The surface this binder covers is a stretch of two helices and an adjoining loop on a response regulator receiver protein from Ktedonobacter. It offers exposed tyrosines, a greasy corner of leucine and phenylalanine, a pair of serines and an arginine at the rim.

The target's sequence: MPKRVLVVEDEADIQTAVRTLLENSDYEVTSAENGLVALELLEQGLQPDILLLDLMTPSMSGYSLLYELHRRGISNTFSTIVMSGDVLTKQQIDLFGIKGFISKPFDIDELQAMIASV

The starting 69-residue minibinder: PSLEERKEKMKKIIKELKKRYEEAKKEKDEDEMYDILDELFAPADNLGLFNKDVLDFIVEVLMEVKKLQ

Modelled complex:
């Protein structure tokens, strides 16, 4: 079965680039423009293997999504990779259960390698 | 609102929540700590502000919750 990736990103150009990269690598991709849409998809039964998450999105940030997943006890049901322009401390990474981190703007090869490694 | 106005508003919210947090920490009240986090995340989202003050406080409360588990 191909791995399923939920991509949380509000910037349409980044969303399209990530989708194209991953679908060409035989991942199944579902997109959400923010944490609220992502949470609704998960509540509706989406079961991703990987969450690829931009921390700063409108309406419900990736920070708030991570917190809500923690509250629900489902943080460990998928591997979370964060895309961010900010630097995260090791304490933040450990506390939120983040498995990988990609700086924005990202290198396509770095993103592909990170997703394959989780 | 400007960045400085949003920062000042967030500082006031954190100040009030820290008062509740000190009591929750003393009482080992995990449920209240989660209520405090909920009341922190919502305005942080609304103001678009996850700066050092906000993140440091989130980390503090979450670490304390983890100790009780």
């Amino acid at each position: 079965m191909p791995k399923r990736v939920l991509v949380v990103e509000d910037e349409a150009d980044i969303q399209t680039a990530v989708r194209t990269l991953l679908e060409n690598s035989d991942y199944e991709v579902t997109s959400a423009e923010n944490g609220l849409v992502a949470l609704e998809l998960l509540e509706q039964g989406l079961q991703p293997d990987i969450l690829l998450l931009d921390l700063m999105t409108p309406s419900m940030s990736g920070y708030s999504l991570l917190y809500e997943l923690h509250r629900r006890g489902i943080s460990n049901t998928f591997s979370t990779i964060v895309m961010s322009g900010d630097v995260l401390t090791k304490q933040q990474i450990d506390l939120f259960g983040i498995k990988g981190f990609i700086s924005k703007p990202f290198d396509i090869d770095e993103l592909q390698a990170m997703i394959a490694s989780v | 609102p400007s960045l400085e106005e949003r920062k000042e508003k967030m500082k006031k919210i954190i100040k009030e929540l820290k008062k509740r947090y000190e009591e929750a920490k003393k009482e080992k009240d995990e449920d209240e700590m989660y209520d405090i986090l909920d009341e922190l995340f919502a305005p942080a989202d609304n103001l678009g502000l996850f700066n050092k003050d906000v993140l440091d406080f989130i980390v503090e409360v979450l670490m304390e919750v983890k100790k009780l588990q």

All the structures and binding effects here come from computation, with nothing measured.

At the outset, the binder's second helix lays Y34, L37 and F41 against the target's Y67. Binder D38 forms a salt bridge with target R71, and binder D45 hydrogen-bonds to target S61 and S64. The following loop and third helix cover the target's Y63, Q91 and L95. Each design makes swaps in the binder and is compared with the template, the best design so far.

We begin with L62→M, and the design ranks better. On the third helix, leucine touches only the target's L95, whereas methionine also reaches Y67, H70 and F96. Its longer, flexible side chain probably fits among those rings more easily, although binder Y34 loses its hydrogen bond to H70. This becomes the template.

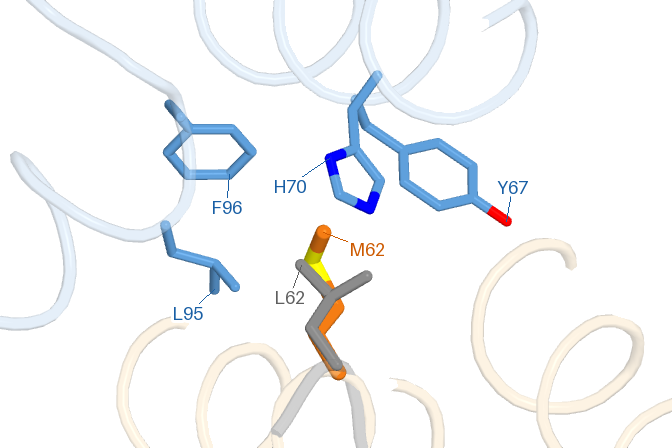
L62→M beside target Y67, H70, L95 and F96, with the old side chain gray, the new one orange and target residues blue. Here and below, any dashes link polar atoms that lie close in one sampled model; the discussion ignores those that don't recur across predictions.

K18→R leaves the ranking essentially unchanged. One positive side chain replaces another on the first helix, and neither makes steady contact with the target. We keep the lysine.

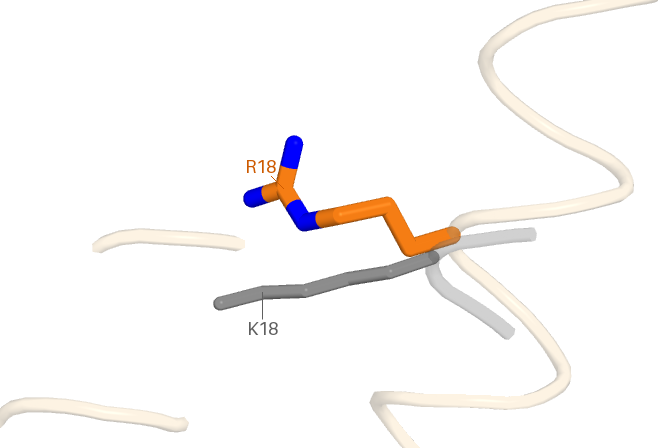
K18→R, with no target residue near enough to draw.

With A42→P, the modelled interface deteriorates sharply. Neither residue touches the target, but proline lacks a backbone hydrogen-bond donor and, placed directly before the binder's P43, probably distorts the second helix. The pose shifts: despite some new packing, binder L37 and D38 lose their contacts with target Y67, and Y34 comes off R71. The template stands.

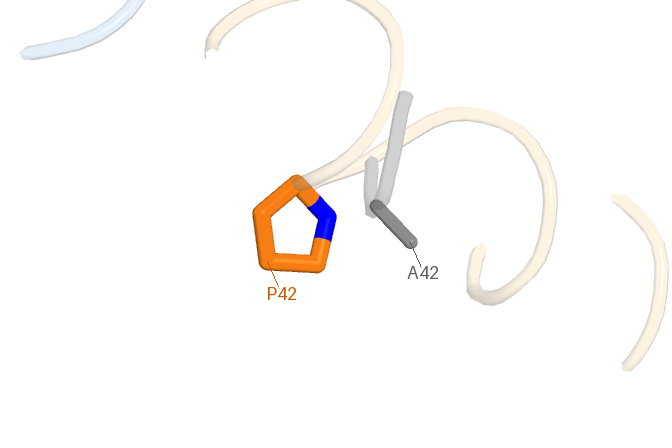
A42→P, with the old binder laid onto the new pose and no target residue in range.

Next comes E30→I/E32→K/V65→I, which is predicted to stabilize the complex. These positions on the second and third helices stay clear of the target, yet binder Y34 regains its hydrogen bond to target H70. Shedding negative charge or adjusting the helices' packing might help, but we cannot credit any one swap. All three go into the template.

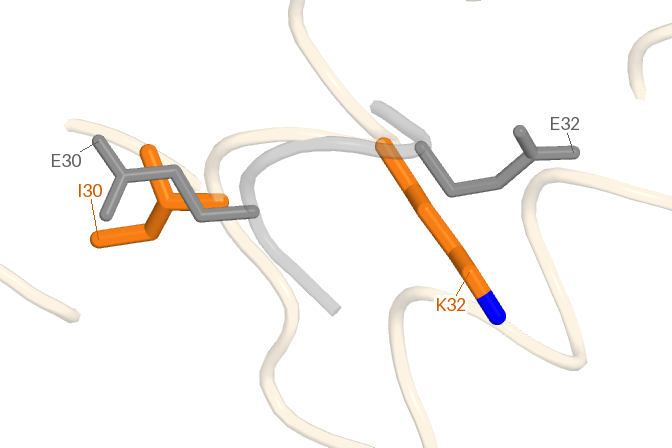
E30→I and E32→K, with no target residue nearby.

Y34→Q/D38→I/F41→I ranks far worse. In the template, this face of the second helix surrounds target Y67 with aromatic packing and hydrogen bonds. The swaps remove both binder rings and the charge that pairs with target R71. No reliable pose emerges, so we can only infer that those losses are responsible, and the design is dropped.

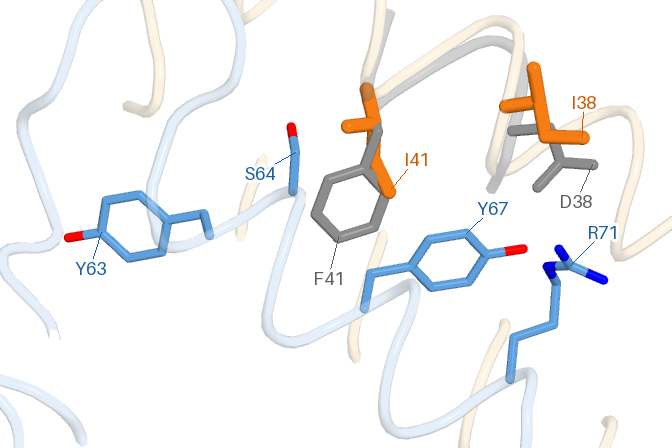
F41→I and D38→I beside target Y63, S64, Y67 and R71.

L37→F/F41→Y/K66→M is predicted to destabilize the complex greatly. Binder L37 and F41 both rest on target Y67, while K66, on the third helix, has no lasting contact. A bulkier ring and an added hydroxyl may crowd a snug site, though the placement is too uncertain to tell. We keep the template.

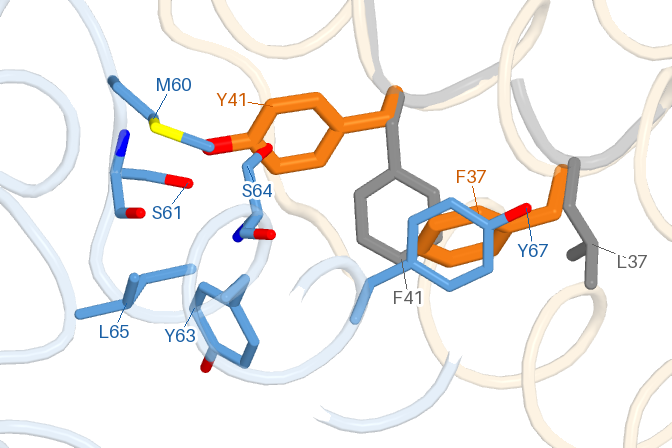
F41→Y and L37→F laid onto the earlier pose, near target S61, Y63, S64 and Y67.

For F41→L/D45→Y/M62→L, the ranking falls steeply. The design gives up the ring lying across target Y63, S64 and Y67, replaces the small carboxylate that bonds to the serines, and undoes our earlier methionine swap. Any of these could contribute. The binder has no dependable pose, and nothing is kept.

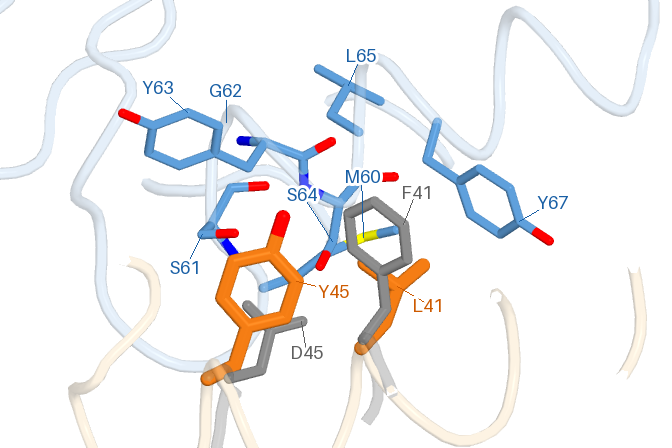
D45→Y and F41→L laid onto the earlier pose, near target S61, Y63, S64 and Y67.

D38→W/F41→L/D45→S also ranks much worse. Tryptophan cannot make the salt bridge to target R71, and serine, though polar, is shorter than aspartate and uncharged. With the phenylalanine gone too, the second helix presumably has too little to grip with. Its position on the target is unresolved, and the template stays.

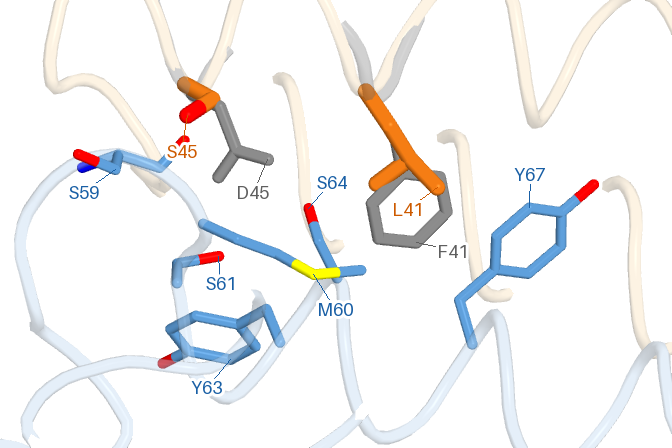
F41→L and D45→S laid onto the earlier pose, near target S61, Y63, S64 and Y67.

Now take M33→L/D35→S/P43→K: the modelled interface improves. All three sit on the second helix without steady target contacts. Target F96, however, now packs against binder F41 instead of M62. Removing a mid-helix proline may let the helix settle more favorably, but that swap is never tested alone. We carry the whole set forward.

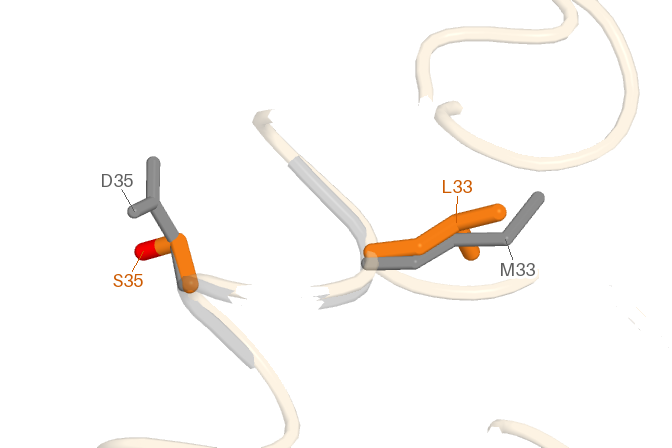
M33→L and D35→S, with no target residue close enough to show.

Y34→Q/L37→N/F41→L brings a large drop in rank. Glutamine still hydrogen-bonds to target Y67 and touches R71, but loses the bond to H70. Asparagine puts a polar group against Y67. Leucine keeps S64 and Y67 but no longer reaches Y63 or F96, and binder D38 loses its bond to Y67. Although M62 gains some packing, the smaller side chains apparently cover this aromatic patch less well. The swaps are discarded.

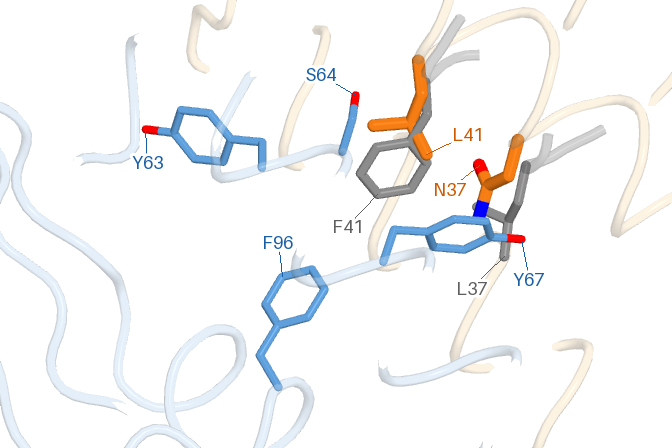
F41→L and L37→N beside target Y63, S64, Y67 and F96.

S2→P/K9→I/E64→M makes no appreciable difference to the ranking. These positions, at the binder's N-terminus and on its first and third helices, are away from the interface. Binder F50 picks up a contact with target S61, to no evident benefit, and the template is retained.

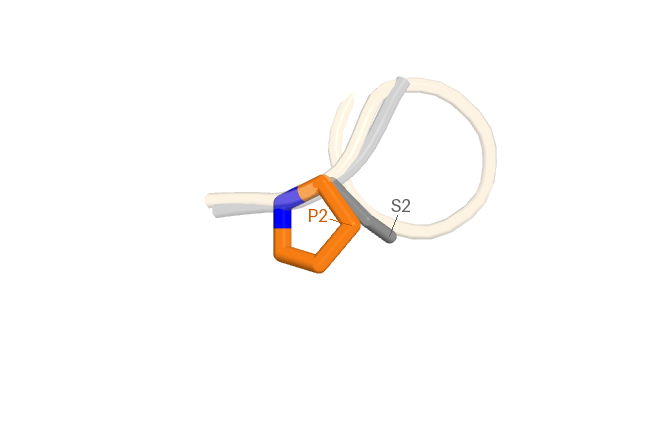
S2→P, with no target residue in range.

Under K28→G/L40→F/V54→E, the modelled interface deteriorates badly. The swaps lie in the first loop, second helix and third helix, and none touches the target. Even so, binder Y34 loses its packing and backbone hydrogen bond with target Y67, and its bond to H70. Gains at binder F50 and M62 apparently do not compensate. The effect seems indirect, and we set the design aside.

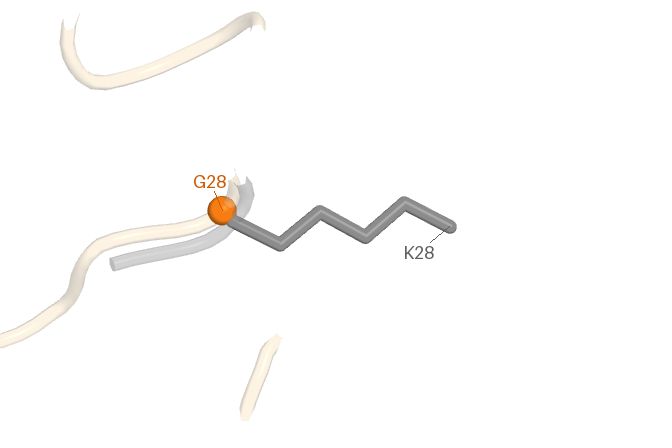
K28→G, with no target residue nearby.

L40→F/N51→G/V54→E ranks about level with the template, which stays. Neither the repeated swaps nor the new glycine in the second loop contacts the target. So F40 and E54 can be tolerated, at least in this company.

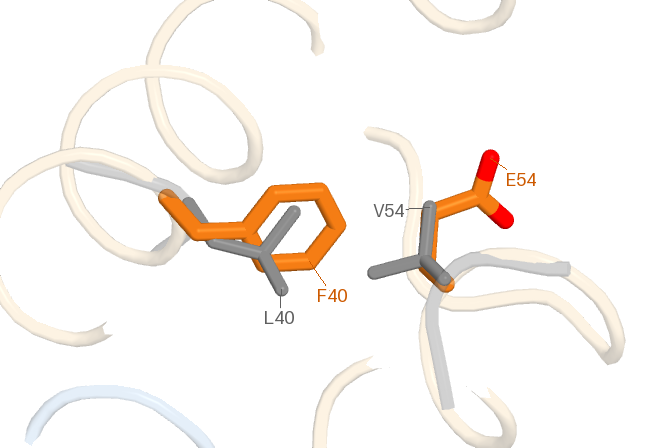
L40→F and V54→E, with no target residue near enough to draw.

With E8→K/K9→I/K28→G, the ranking holds steady and nothing is adopted. The first-helix swaps and the loop glycine all stay off the target. Each swap in K28→G/L40→F/V54→E has now been tolerated elsewhere, suggesting that the combination causes that drop, for reasons the contacts do not reveal.

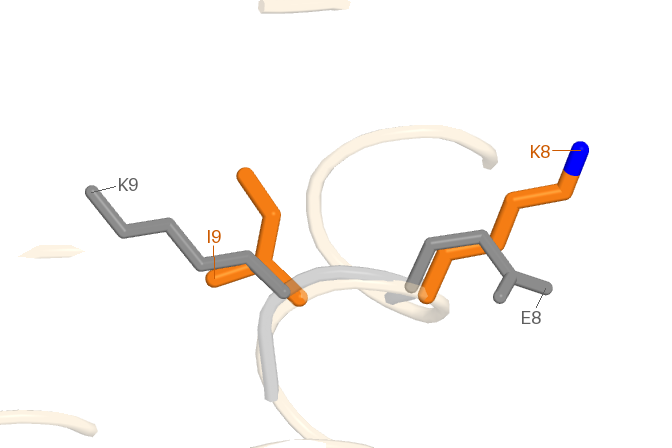
E8→K and K9→I, with no target residue close by.

D29→S is predicted to be roughly neutral. It removes a charge from the loop leading into the second helix, where neither side chain engages the target. The aspartate remains.

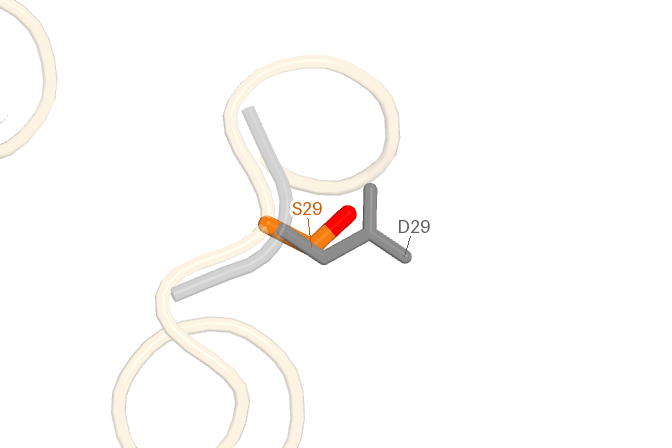
D29→S, with no target residue in range.

After F50→L, the design ranks worse. From the second loop, phenylalanine spans target M56 and Y63, while leucine reaches only Y63. Binder L55 also loses target Q92, although M62 and M63 gain contacts. Since this swap comes alone, we can infer that the ring's reach matters beyond simple hydrophobicity. F50 stays.

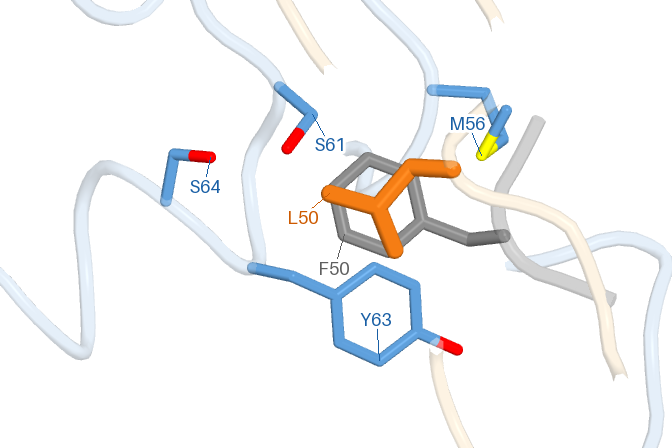
F50→L beside target M56, S61, Y63 and S64.

D45→W is predicted to destabilize the complex severely. The aspartate hydrogen-bonds to the backbone and side chain of target S61 and to S64. Tryptophan cannot accept those bonds and is probably too bulky for the site. This one swap is enough to leave the pose undetermined, so we keep D45.

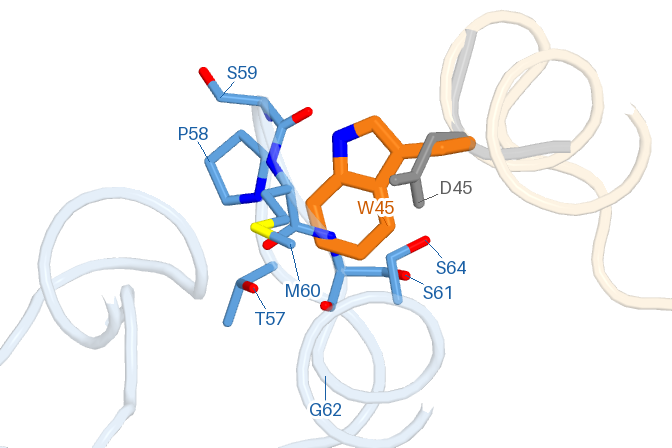
D45→W laid onto the earlier pose, near target S59, M60, S61 and S64.

D45→L/L55→A/V59→E ranks far below the template. Leucine is near aspartate in size but lacks its hydrogen-bonding oxygens. On the third helix, alanine trims the side chain that covers target Y63 and Q92, and glutamate puts charge where valine meets Q91 and L95. With no trustworthy pose, we cannot apportion the loss, and the design is dropped.

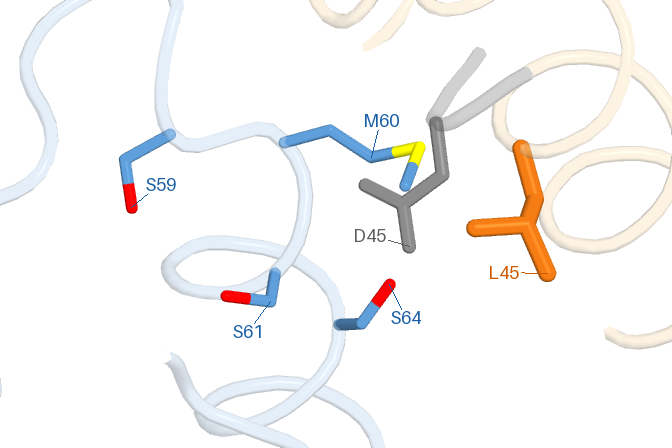
D45→L beside target S59, M60, S61 and S64.

The best design overall therefore carries L62→M, E30→I/E32→K/V65→I and M33→L/D35→S/P43→K. It ranks far better than the start, and its interface is predicted with confidence. Of the changed residues, only M62 touches the target, and here only at L95.

Its sequence: PSLEERKEKMKKIIKELKKRYEEAKKEKDIDKLYSILDELFAKADNLGLFNKDVLDFIVEVMMEIKKLQ

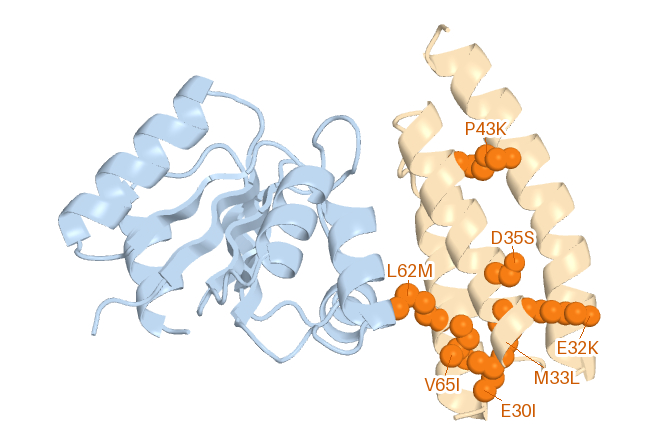
The final complex, with the target pale blue, the binder pale orange and side chains that differ from the start as orange spheres.

So what does this target want? The predictions favor aromatic and hydrophobic cover for its Y63 and Y67, supplied by binder Y34, L37 and F41, although those positions are only ever changed in groups. They favor acidic partners on either side: binder D38 for target R71, and a compact D45 for target S61 and S64. Binder F50 is preferred to leucine over target M56 and Y63. Along the third helix, nonpolar L55, V59, M62 and M63 complete the interface toward target L95, with methionine favored over leucine at 62.

The predictions disfavor bulk or lost hydrogen bonding at binder position 45, proline at 42, and stripping the rings from the second helix. Swaps away from the interface are often neutral, but in combination they can move the ranking either way.